# Fitting a minibinder to AmmeMemoRadiSam system protein A

How can a small protein grip a surface where charged and greasy groups lie side by side? This site on AmmeMemoRadiSam system protein A, from Glycomycetaceae, mixes arginines, a lysine and an aspartate with hydrophobic side chains and exposed backbone. Every structure and outcome here is computed, and none has been checked by experiment.

Target sequence: MEPNLGPVLTALARSAVATSFGPRPPGAAELLADTPPALAEKAATFVTLEREHALRGCIGTLVALRPLGVDVVRNARLAARDPRLPPVEADEVPGLTVKVAVLTPAEPLAAQDFPALLDALRPGADGLTLKDGDGRRATFLPSVWAAQPDPERFVAALLRKGGWPRRSWAGDLRSAPWPKGLRAERYGTVEYVSAP

Starting binder sequence: MTEEQLDELREIVRKLNREFDVPKLSFDEEDADSEEEFRLYHKAAILFQSFIDAGGENGEYIASLTFEEALELFAFLEKFLKRYKERKAKQ

A model of the two together, with the target as the first chain:
């Protein structure tokens, strides 16, 4: 049985932030010494830092480009310096809530029209990526379902975000034209949380 | 920003994604020539990503920028990506 990865990943993220304030922060390899082999598998992650229920940073990776542990270290350090928010200070780190979300591998949805896509999609569970191979690409993480529980509106909003033609998303989605080259993938997330 | 301005930014994102396949590129602080440049890259990358994924804070970030500021960040990002691609081609 694999070790419980939650404590490992959240401790890694906290350590990555805590050690980032010195003149020569340890690299990912040093921080990953003696971690389980599972952290060597490629994965995409999001790291969210919160303090007193307020967001302090949220940075993630959408494509599994690097080992899980390396991705967590990188995203944790970037989240601490998220440009949308004041930077995290060293003395804040013990008081942070640390969340690490690991994206599961994307799998194609075999849909060639919107009724088929809507029938295959699992509201509340699926992250959804839409892409056309011509530069359009957009994704909603599974957490977006909380704000948009209606599958038709969820997909329409994603098409709008990705810049697809208005005719595909502005009306009744089930009868809308399927954009040329559109492909859908679904994925999930597993989220681990460490309170202060 | 107006919807027309947002559509223009989406076209820039589409162009950059088509030319550089941005989600598949991996950048580290070492790829920037200074801490200031990396910080600017980070701002530009988060703006780019705001047009690709949903985050609760993404709408606020886009709204915090003028259209001209967003254009400047994307112009910087394009130059950064071209330089990155050229440097990797020489390795």
């Amino acid at each position: 049985m694999e070790p419980n990865l939650g404590p490992v990943l959240t401790a890694l993220a906290r350590s990555a932030v805590a050690t980032s304030f010195g003149p020569r922060p340890p690299g990912a390899a040093e921080l990953l010494a003696d971690t389980p082999p599972a952290l060597a598998e490629k994965a995409a992650t999001f790291v969210t830092l919160e303090r007193e229920h307020a967001l302090r940073g949220c940075i993630g990776t959408l494509v599994a480009l690097r080992p899980l542990g390396v991705d967590v270290v990188r995203n944790a350090r970037l989240a601490a310096r998220d440009p949308r928010l004041p930077p995290v200070e060293a003395d804040e780190v013990p008081g942070l809530t640390v969340k690490v979300a690991v994206l599961t591998p994307a799998e194609p949805l075999a849909a060639q029209d919107f009724p088929a896509l809507l029938d295959a999609l699992r509201p509340g569970a699926d992250g959804l990526t839409l892409k056309d191979g011509d530069g359009r690409r957009a994704t909603f993480l599974p957490s977006v379902w909380a704000a948009q529980p209606d599958p038709e509106r969820f997909v329409a909003a994603l098409l709008r975000k990705g810049g697809w033609p208005r005719r595909s998303w502005a009306g009744d989605l089930r009868s809308a034209p399927w954009p040329k080259g559109l492909r859908a993938e679904r994925y999930g997330t597993v989220e681990y949380v460490s309170a202060p | 920003m107006t919807e027309e301005q947002l559509d223009e930014l989406r076209e820039i994102v589409r162009k950059l994604n088509r030319e550089f396949d941005v989600p598949k590129l991996s950048f580290d602080e070492e790829d920037a020539d200074s801490e200031e440049e990396f910080r600017l890259y980070h701002k530009a990358a988060i703006l780019f990503q705001s047009f690709i994924d949903a985050g609760g804070e993404n709408g606020e970030y886009i709204a915090s920028l003028t259209f001209e500021e967003a254009l400047e960040l994307f112009a910087f990002l394009e130059k950064f990506l071209k330089r990155y691609k050229e440097r990797k081609a020489k390795q």

Each round makes replacements in the parent, the best binder so far.

## Round 1: Ser26 to Asp, Ala54 to Gly

Is this pair an upgrade? Yes, a predicted upgrade, and it becomes the parent. In the binder's loops, Asp26 turns a hydrogen bond with target Arg66 into a salt bridge, while Gly54 gives up contact with target Phe140 but keeps its backbone bond to Thr139. The charge pairing may explain the gain, though neither replacement is tested alone.

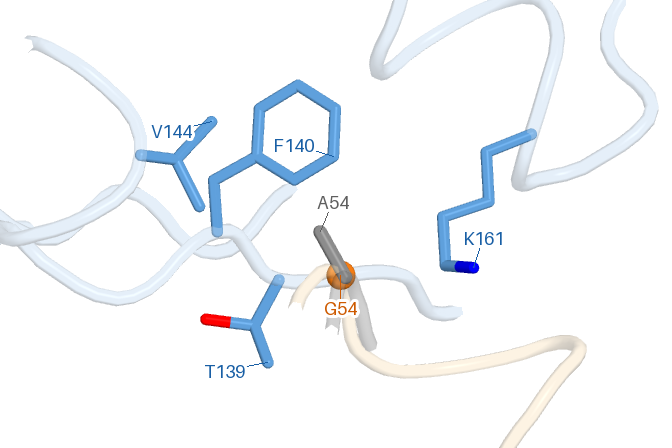
Ala54 to Gly near target Thr139 and Phe140, with the old side chain gray, the new residue orange and the target blue. Throughout, dashed lines are the polar contacts of just the one model drawn; the discussion ignores those that don't recur across predictions.

## Round 2: Arg14 to Lys, Phe38 to Ile, Glu57 to Phe

Do these replacements compromise binding? Yes, predicted binding is severely compromised. In the parent, these positions, one in each helix, meet target Asp134, Leu78 and Leu55 respectively. The variant cannot be placed reliably on the target, so the cause remains open.

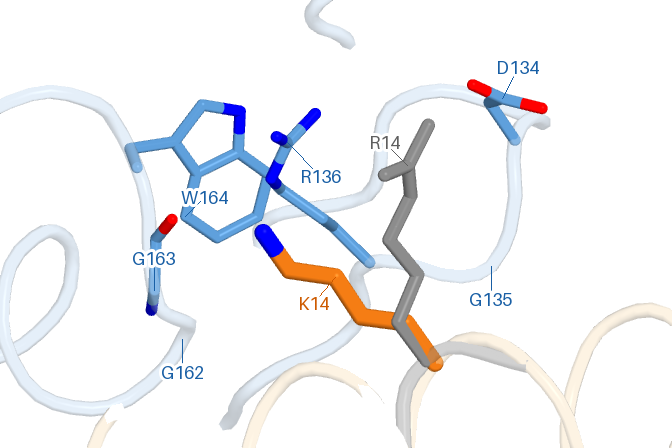
Arg14 to Lys, laid onto the parent's pose, near target Asp134, Gly135 and Arg136.

## Round 3: Lys24 to Thr, Leu25 to Gly, Ile46 to Gly

Does this variant bind more tightly than the parent? No, modelled binding is far weaker. The parent's Lys24 rests against target Val63, and its Ile46 against target Ile59, Pro83 and Arg84. Glycines could remove packing and loosen the loop and second helix, but there is no dependable pose to confirm this.

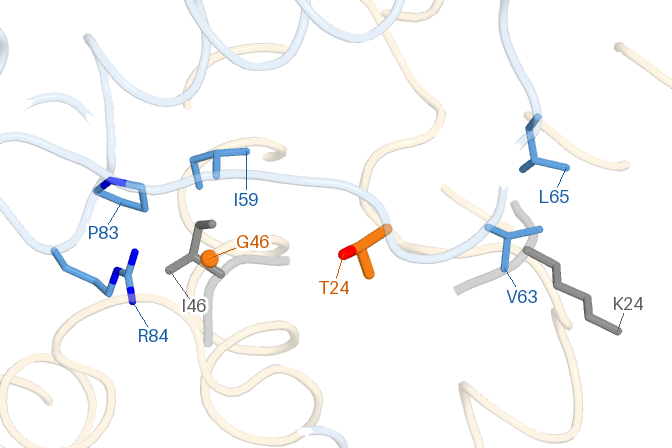
Ile46 to Gly and Lys24 to Thr, with target Ile59, Val63, Pro83 and Arg84.

## Round 4: Asn17 to Tyr

Is binding better after this replacement, or not? It is predicted to be worse. Asn17, in the first helix, hydrogen-bonds to the backbone of target Gly135, whereas tyrosine bonds to and leans on target Arg137. The short amide's fit to the backbone seems worth more than the ring's new contacts.

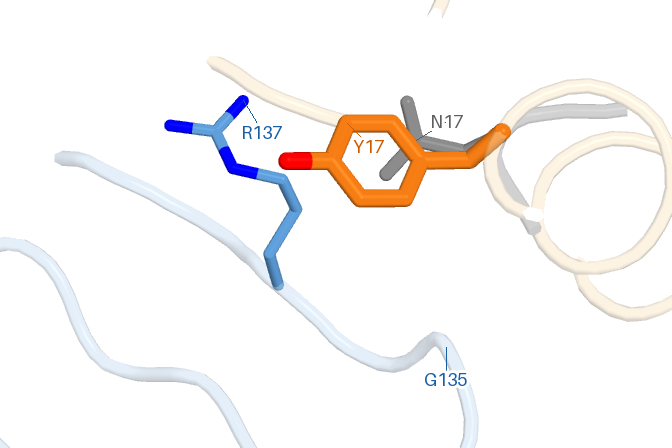
Asn17 to Tyr beside target Gly135 and Arg137.

## Round 5: Arg14 to Val, Asp26 to Glu, Phe51 to Ile

Is this set an upgrade? No, it is a large predicted downgrade. Val14 cannot keep arginine's salt bridge and hydrogen bond to target Asp134, and Glu26 loses the bridge to target Arg66 despite retaining the charge. Next to Ile51, binder residues 52 and 54 lose their backbone bonds to target Thr139. Any of these losses could matter.

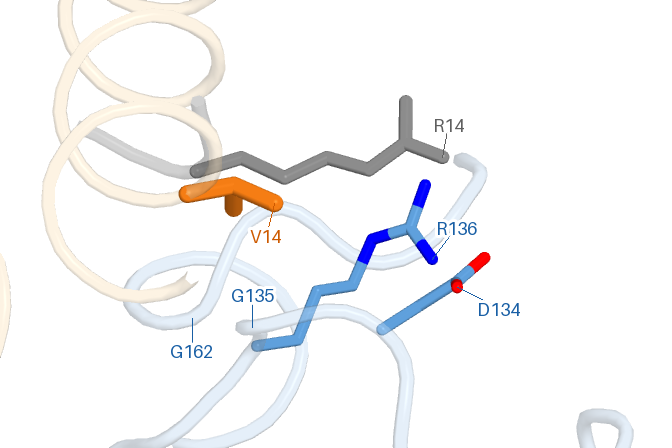
Arg14 to Val near target Asp134, Gly135 and Arg136.

## Round 6: Asp53 to Leu

Does leucine here compromise binding? It doesn't; it greatly strengthens predicted binding, and this variant becomes the parent. The loop residue keeps its backbone hydrogen bond to target Lys161 and now nestles against Phe46, Leu62, Thr139 and Leu141. That largely hydrophobic patch probably suits leucine better than a carboxylate, which is costly to pull out of water.

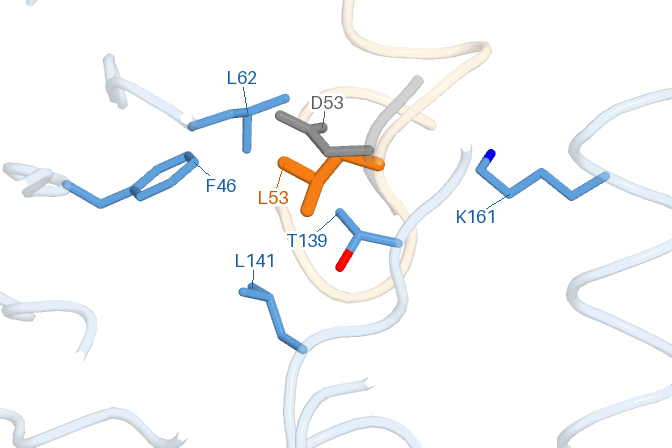
Asp53 to Leu among target Phe46, Leu62, Thr139, Leu141 and Lys161.

## Round 7: Arg18 to His, Ile46 to Glu, Leu53 to Trp

Does this variant hold the target more tightly? No, computed binding is weaker. His18 loses the salt bridge to target Asp134, and Glu46 loses packing against target Arg84. Trp53 still touches target Phe46 and Leu62 but no longer Thr139 or Leu141, suggesting that shape matters more than bulk, although its effect is not isolated.

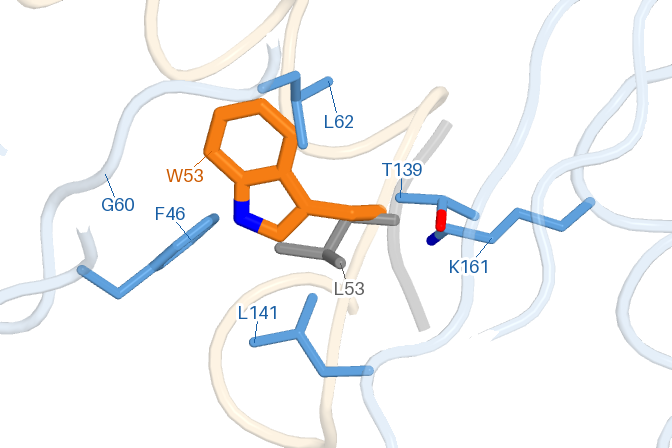
Leu53 to Trp among target Phe46, Leu62, Thr139 and Leu141.

## Round 8: Lys43 to Tyr, Ile52 to Leu, Glu57 to Phe

Is binding better with these three, or not? It is expected to be much worse. Tyr43 adds contact with target Arg84, and Phe57 trades target Leu55 for Phe46. Leu52 loses target Leu62 and the backbone bond to Thr139. The first helix also loses its salt bridges to target Asp134, so the disturbance spreads beyond the replaced positions.

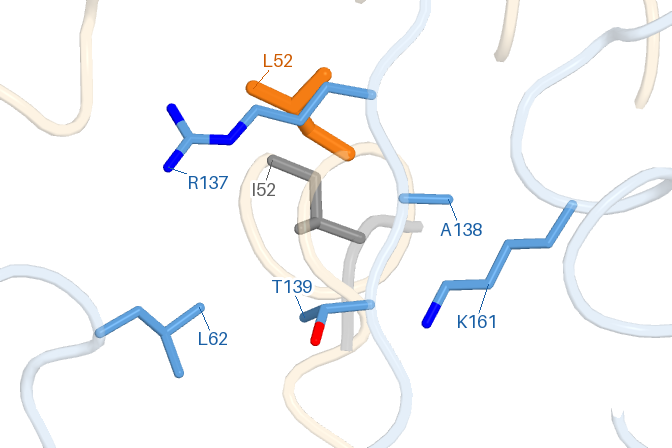
Ile52 to Leu near target Leu62, Arg137 and Thr139.

## Round 9: Asp26 to Tyr, Gly55 to Phe

Are these loop aromatics an upgrade? No, a predicted downgrade. Tyr26 lies against target Arg66 and Arg74 but forfeits the salt bridge, while Phe55 only grazes target Val144. The rings apparently offer too little to offset the lost charge pair and reduced packing on target Leu55 and Leu62.

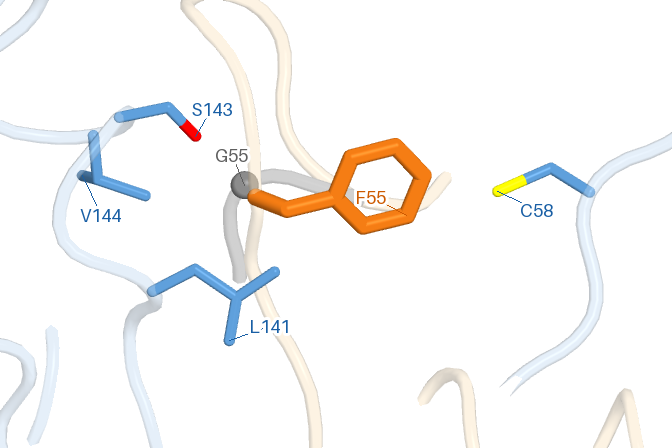
Gly55 to Phe near target Leu141, Ser143 and Val144.

## Round 10: Asn17 to Gln, Gln49 to Tyr, Asn58 to Trp

Do these larger side chains compromise binding? Yes, modelled binding is compromised. Each stays in contact but loses a hydrogen bond to the target: position 17 to Gly135, 49 to Gly60, and 58 to Arg84. Together they suggest that added bulk is a poor substitute for well-placed amides.

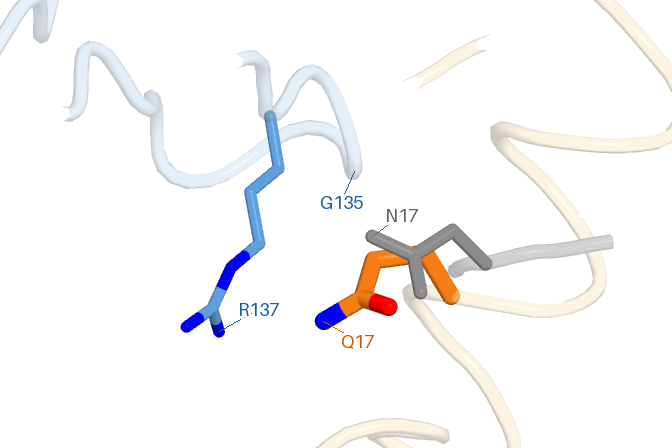
Asn17 to Gln beside target Gly135 and Arg137.

## Round 11: Arg10 to Gly, Arg18 to Met, Ile46 to Ala

Does this variant bind more tightly than the parent? No, predicted binding is far weaker. Neutral Met18 cannot form a salt bridge with target Asp134, and binder Arg14 loses its bridge too. Ala46 reaches target Pro83 but falls short of Ile59 and Arg84. Gly10 removes little contact, though it may destabilize the first helix.

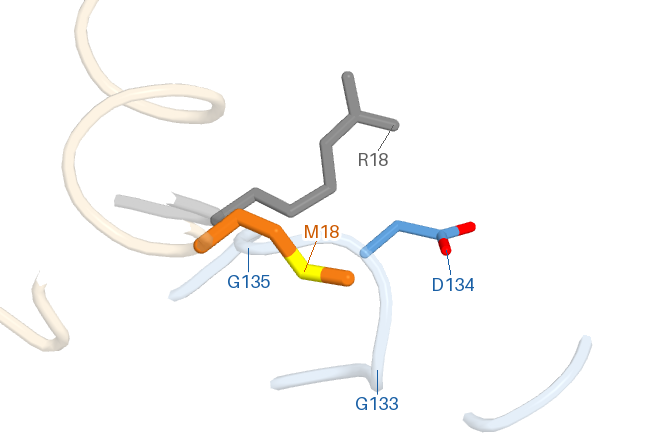
Arg18 to Met beside target Gly133, Asp134 and Gly135.

## Round 12: Arg10 to Tyr, Asn17 to Leu

Is binding better after this pair, or not? It is computed to be far worse. Tyr10 gains packing on target Lys161, but leucine's side chain cannot hydrogen-bond to target Gly135. Binder Arg14 and Arg18 also lose contacts with target Asp134, perhaps because the first helix sits less snugly.

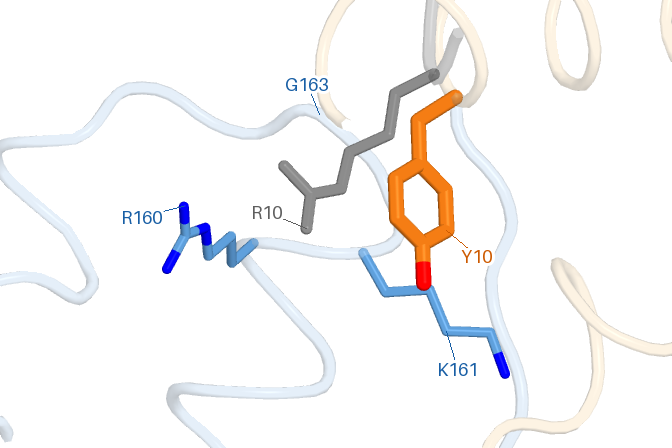
Arg10 to Tyr near target Arg160, Lys161 and Gly163.

## Round 13: Phe51 to Glu

Is glutamate here an upgrade? No, it is a steep predicted downgrade. Either side chain merely brushes target Lys161, so direct contacts do not explain the result. The binder shifts, and its Ile52 comes away from target Leu62 and Arg137. Phe51 may support the end of the second helix from within.

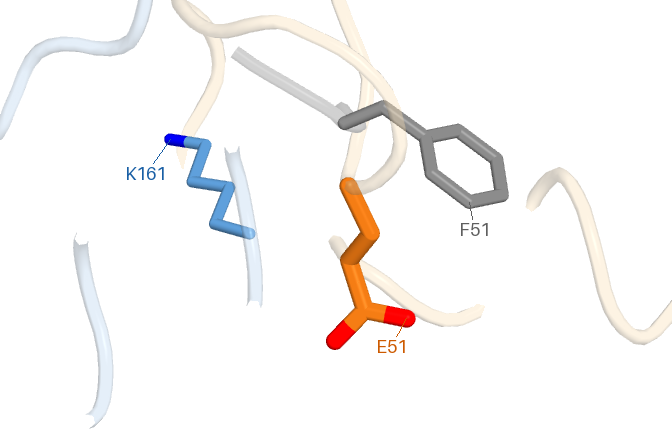
Phe51 to Glu near target Lys161.

## Round 14: Pro23 to Lys

Does this loop replacement compromise binding? Yes, predicted binding suffers. Both residues hardly reach the target, yet binder Lys24 loses target Val63, and binder Gly54 loses a backbone bond to target Leu141. Proline's rigidity may help organize the loop, or lysine may be unwelcome near so many positive charges.

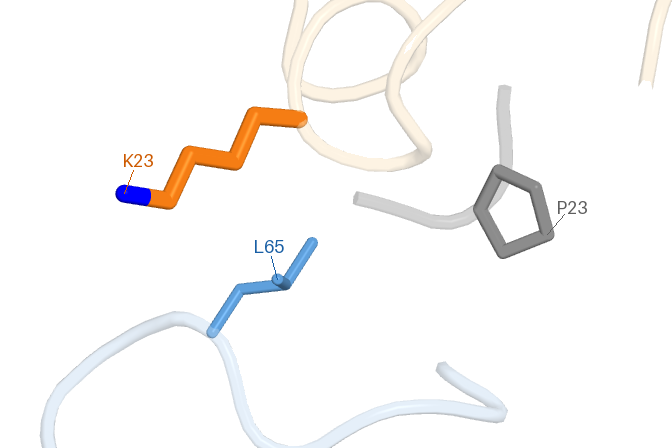
Pro23 to Lys near target Leu65, with the parent laid onto the new pose.

## Round 15: Arg18 to Lys, Phe27 to Val, Gly59 to Glu

Does this variant bind more tightly than the parent? Yes, it is predicted to, and all three replacements are kept. Lys18 preserves the salt bridge to target Asp134, and Val27 the backbone hydrogen bond to target Arg74. In the third helix, Glu59 forms a salt bridge with target Lys161 where glycine has no stable contact. That is a plausible source of the gain, but no variant isolates it.

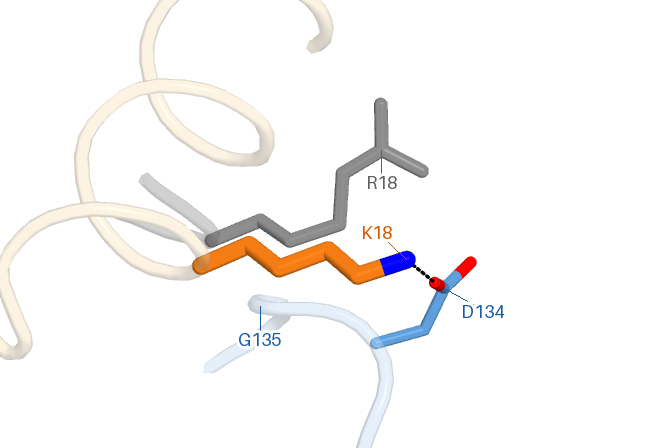
Arg18 to Lys beside target Asp134 and Gly135.

## What the target wants

The best design combines the replacements of rounds 1, 6 and 15. Its interface is confidently modelled, and its predicted binding is far better than that of the starting binder.

Final binder sequence: MTEEQLDELREIVRKLNKEFDVPKLDVDEEDADSEEEFRLYHKAAILFQSFILGGGENEEYIASLTFEEALELFAFLEKFLKRYKERKAKQ

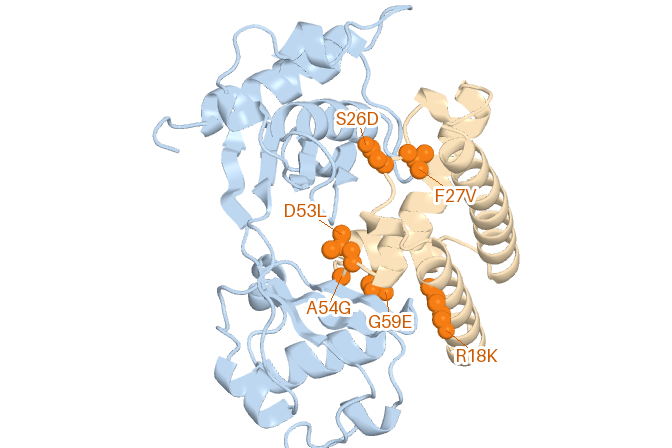
The final complex, with the target pale blue, the binder pale orange and side chains that differ from the start as orange spheres.

The predictions most clearly favor leucine at binder position 53, against the target's Phe46, Leu62 and Leu141. Flanking Ile52 and Gly54 bond to the backbone of target Thr139, while binder Ile46 supplies branched hydrophobic packing against target Ile59, Pro83 and Arg84.

Around that center, they favor matched polar groups: positive side chains at 14 and 18 for target Asp134, asparagine at 17 for target Gly135, aspartate at 26 for target Arg66, and glutamate at 59 for target Lys161. Of these, only position 17 is tested alone, so the others are less certain.

The predictions argue against trading hydrogen bonds or salt bridges for bulk, shrinking Ile46, or putting lysine in place of Pro23 or glutamate in place of Phe51. Even binder residues that scarcely touch the target can matter to the modelled fit.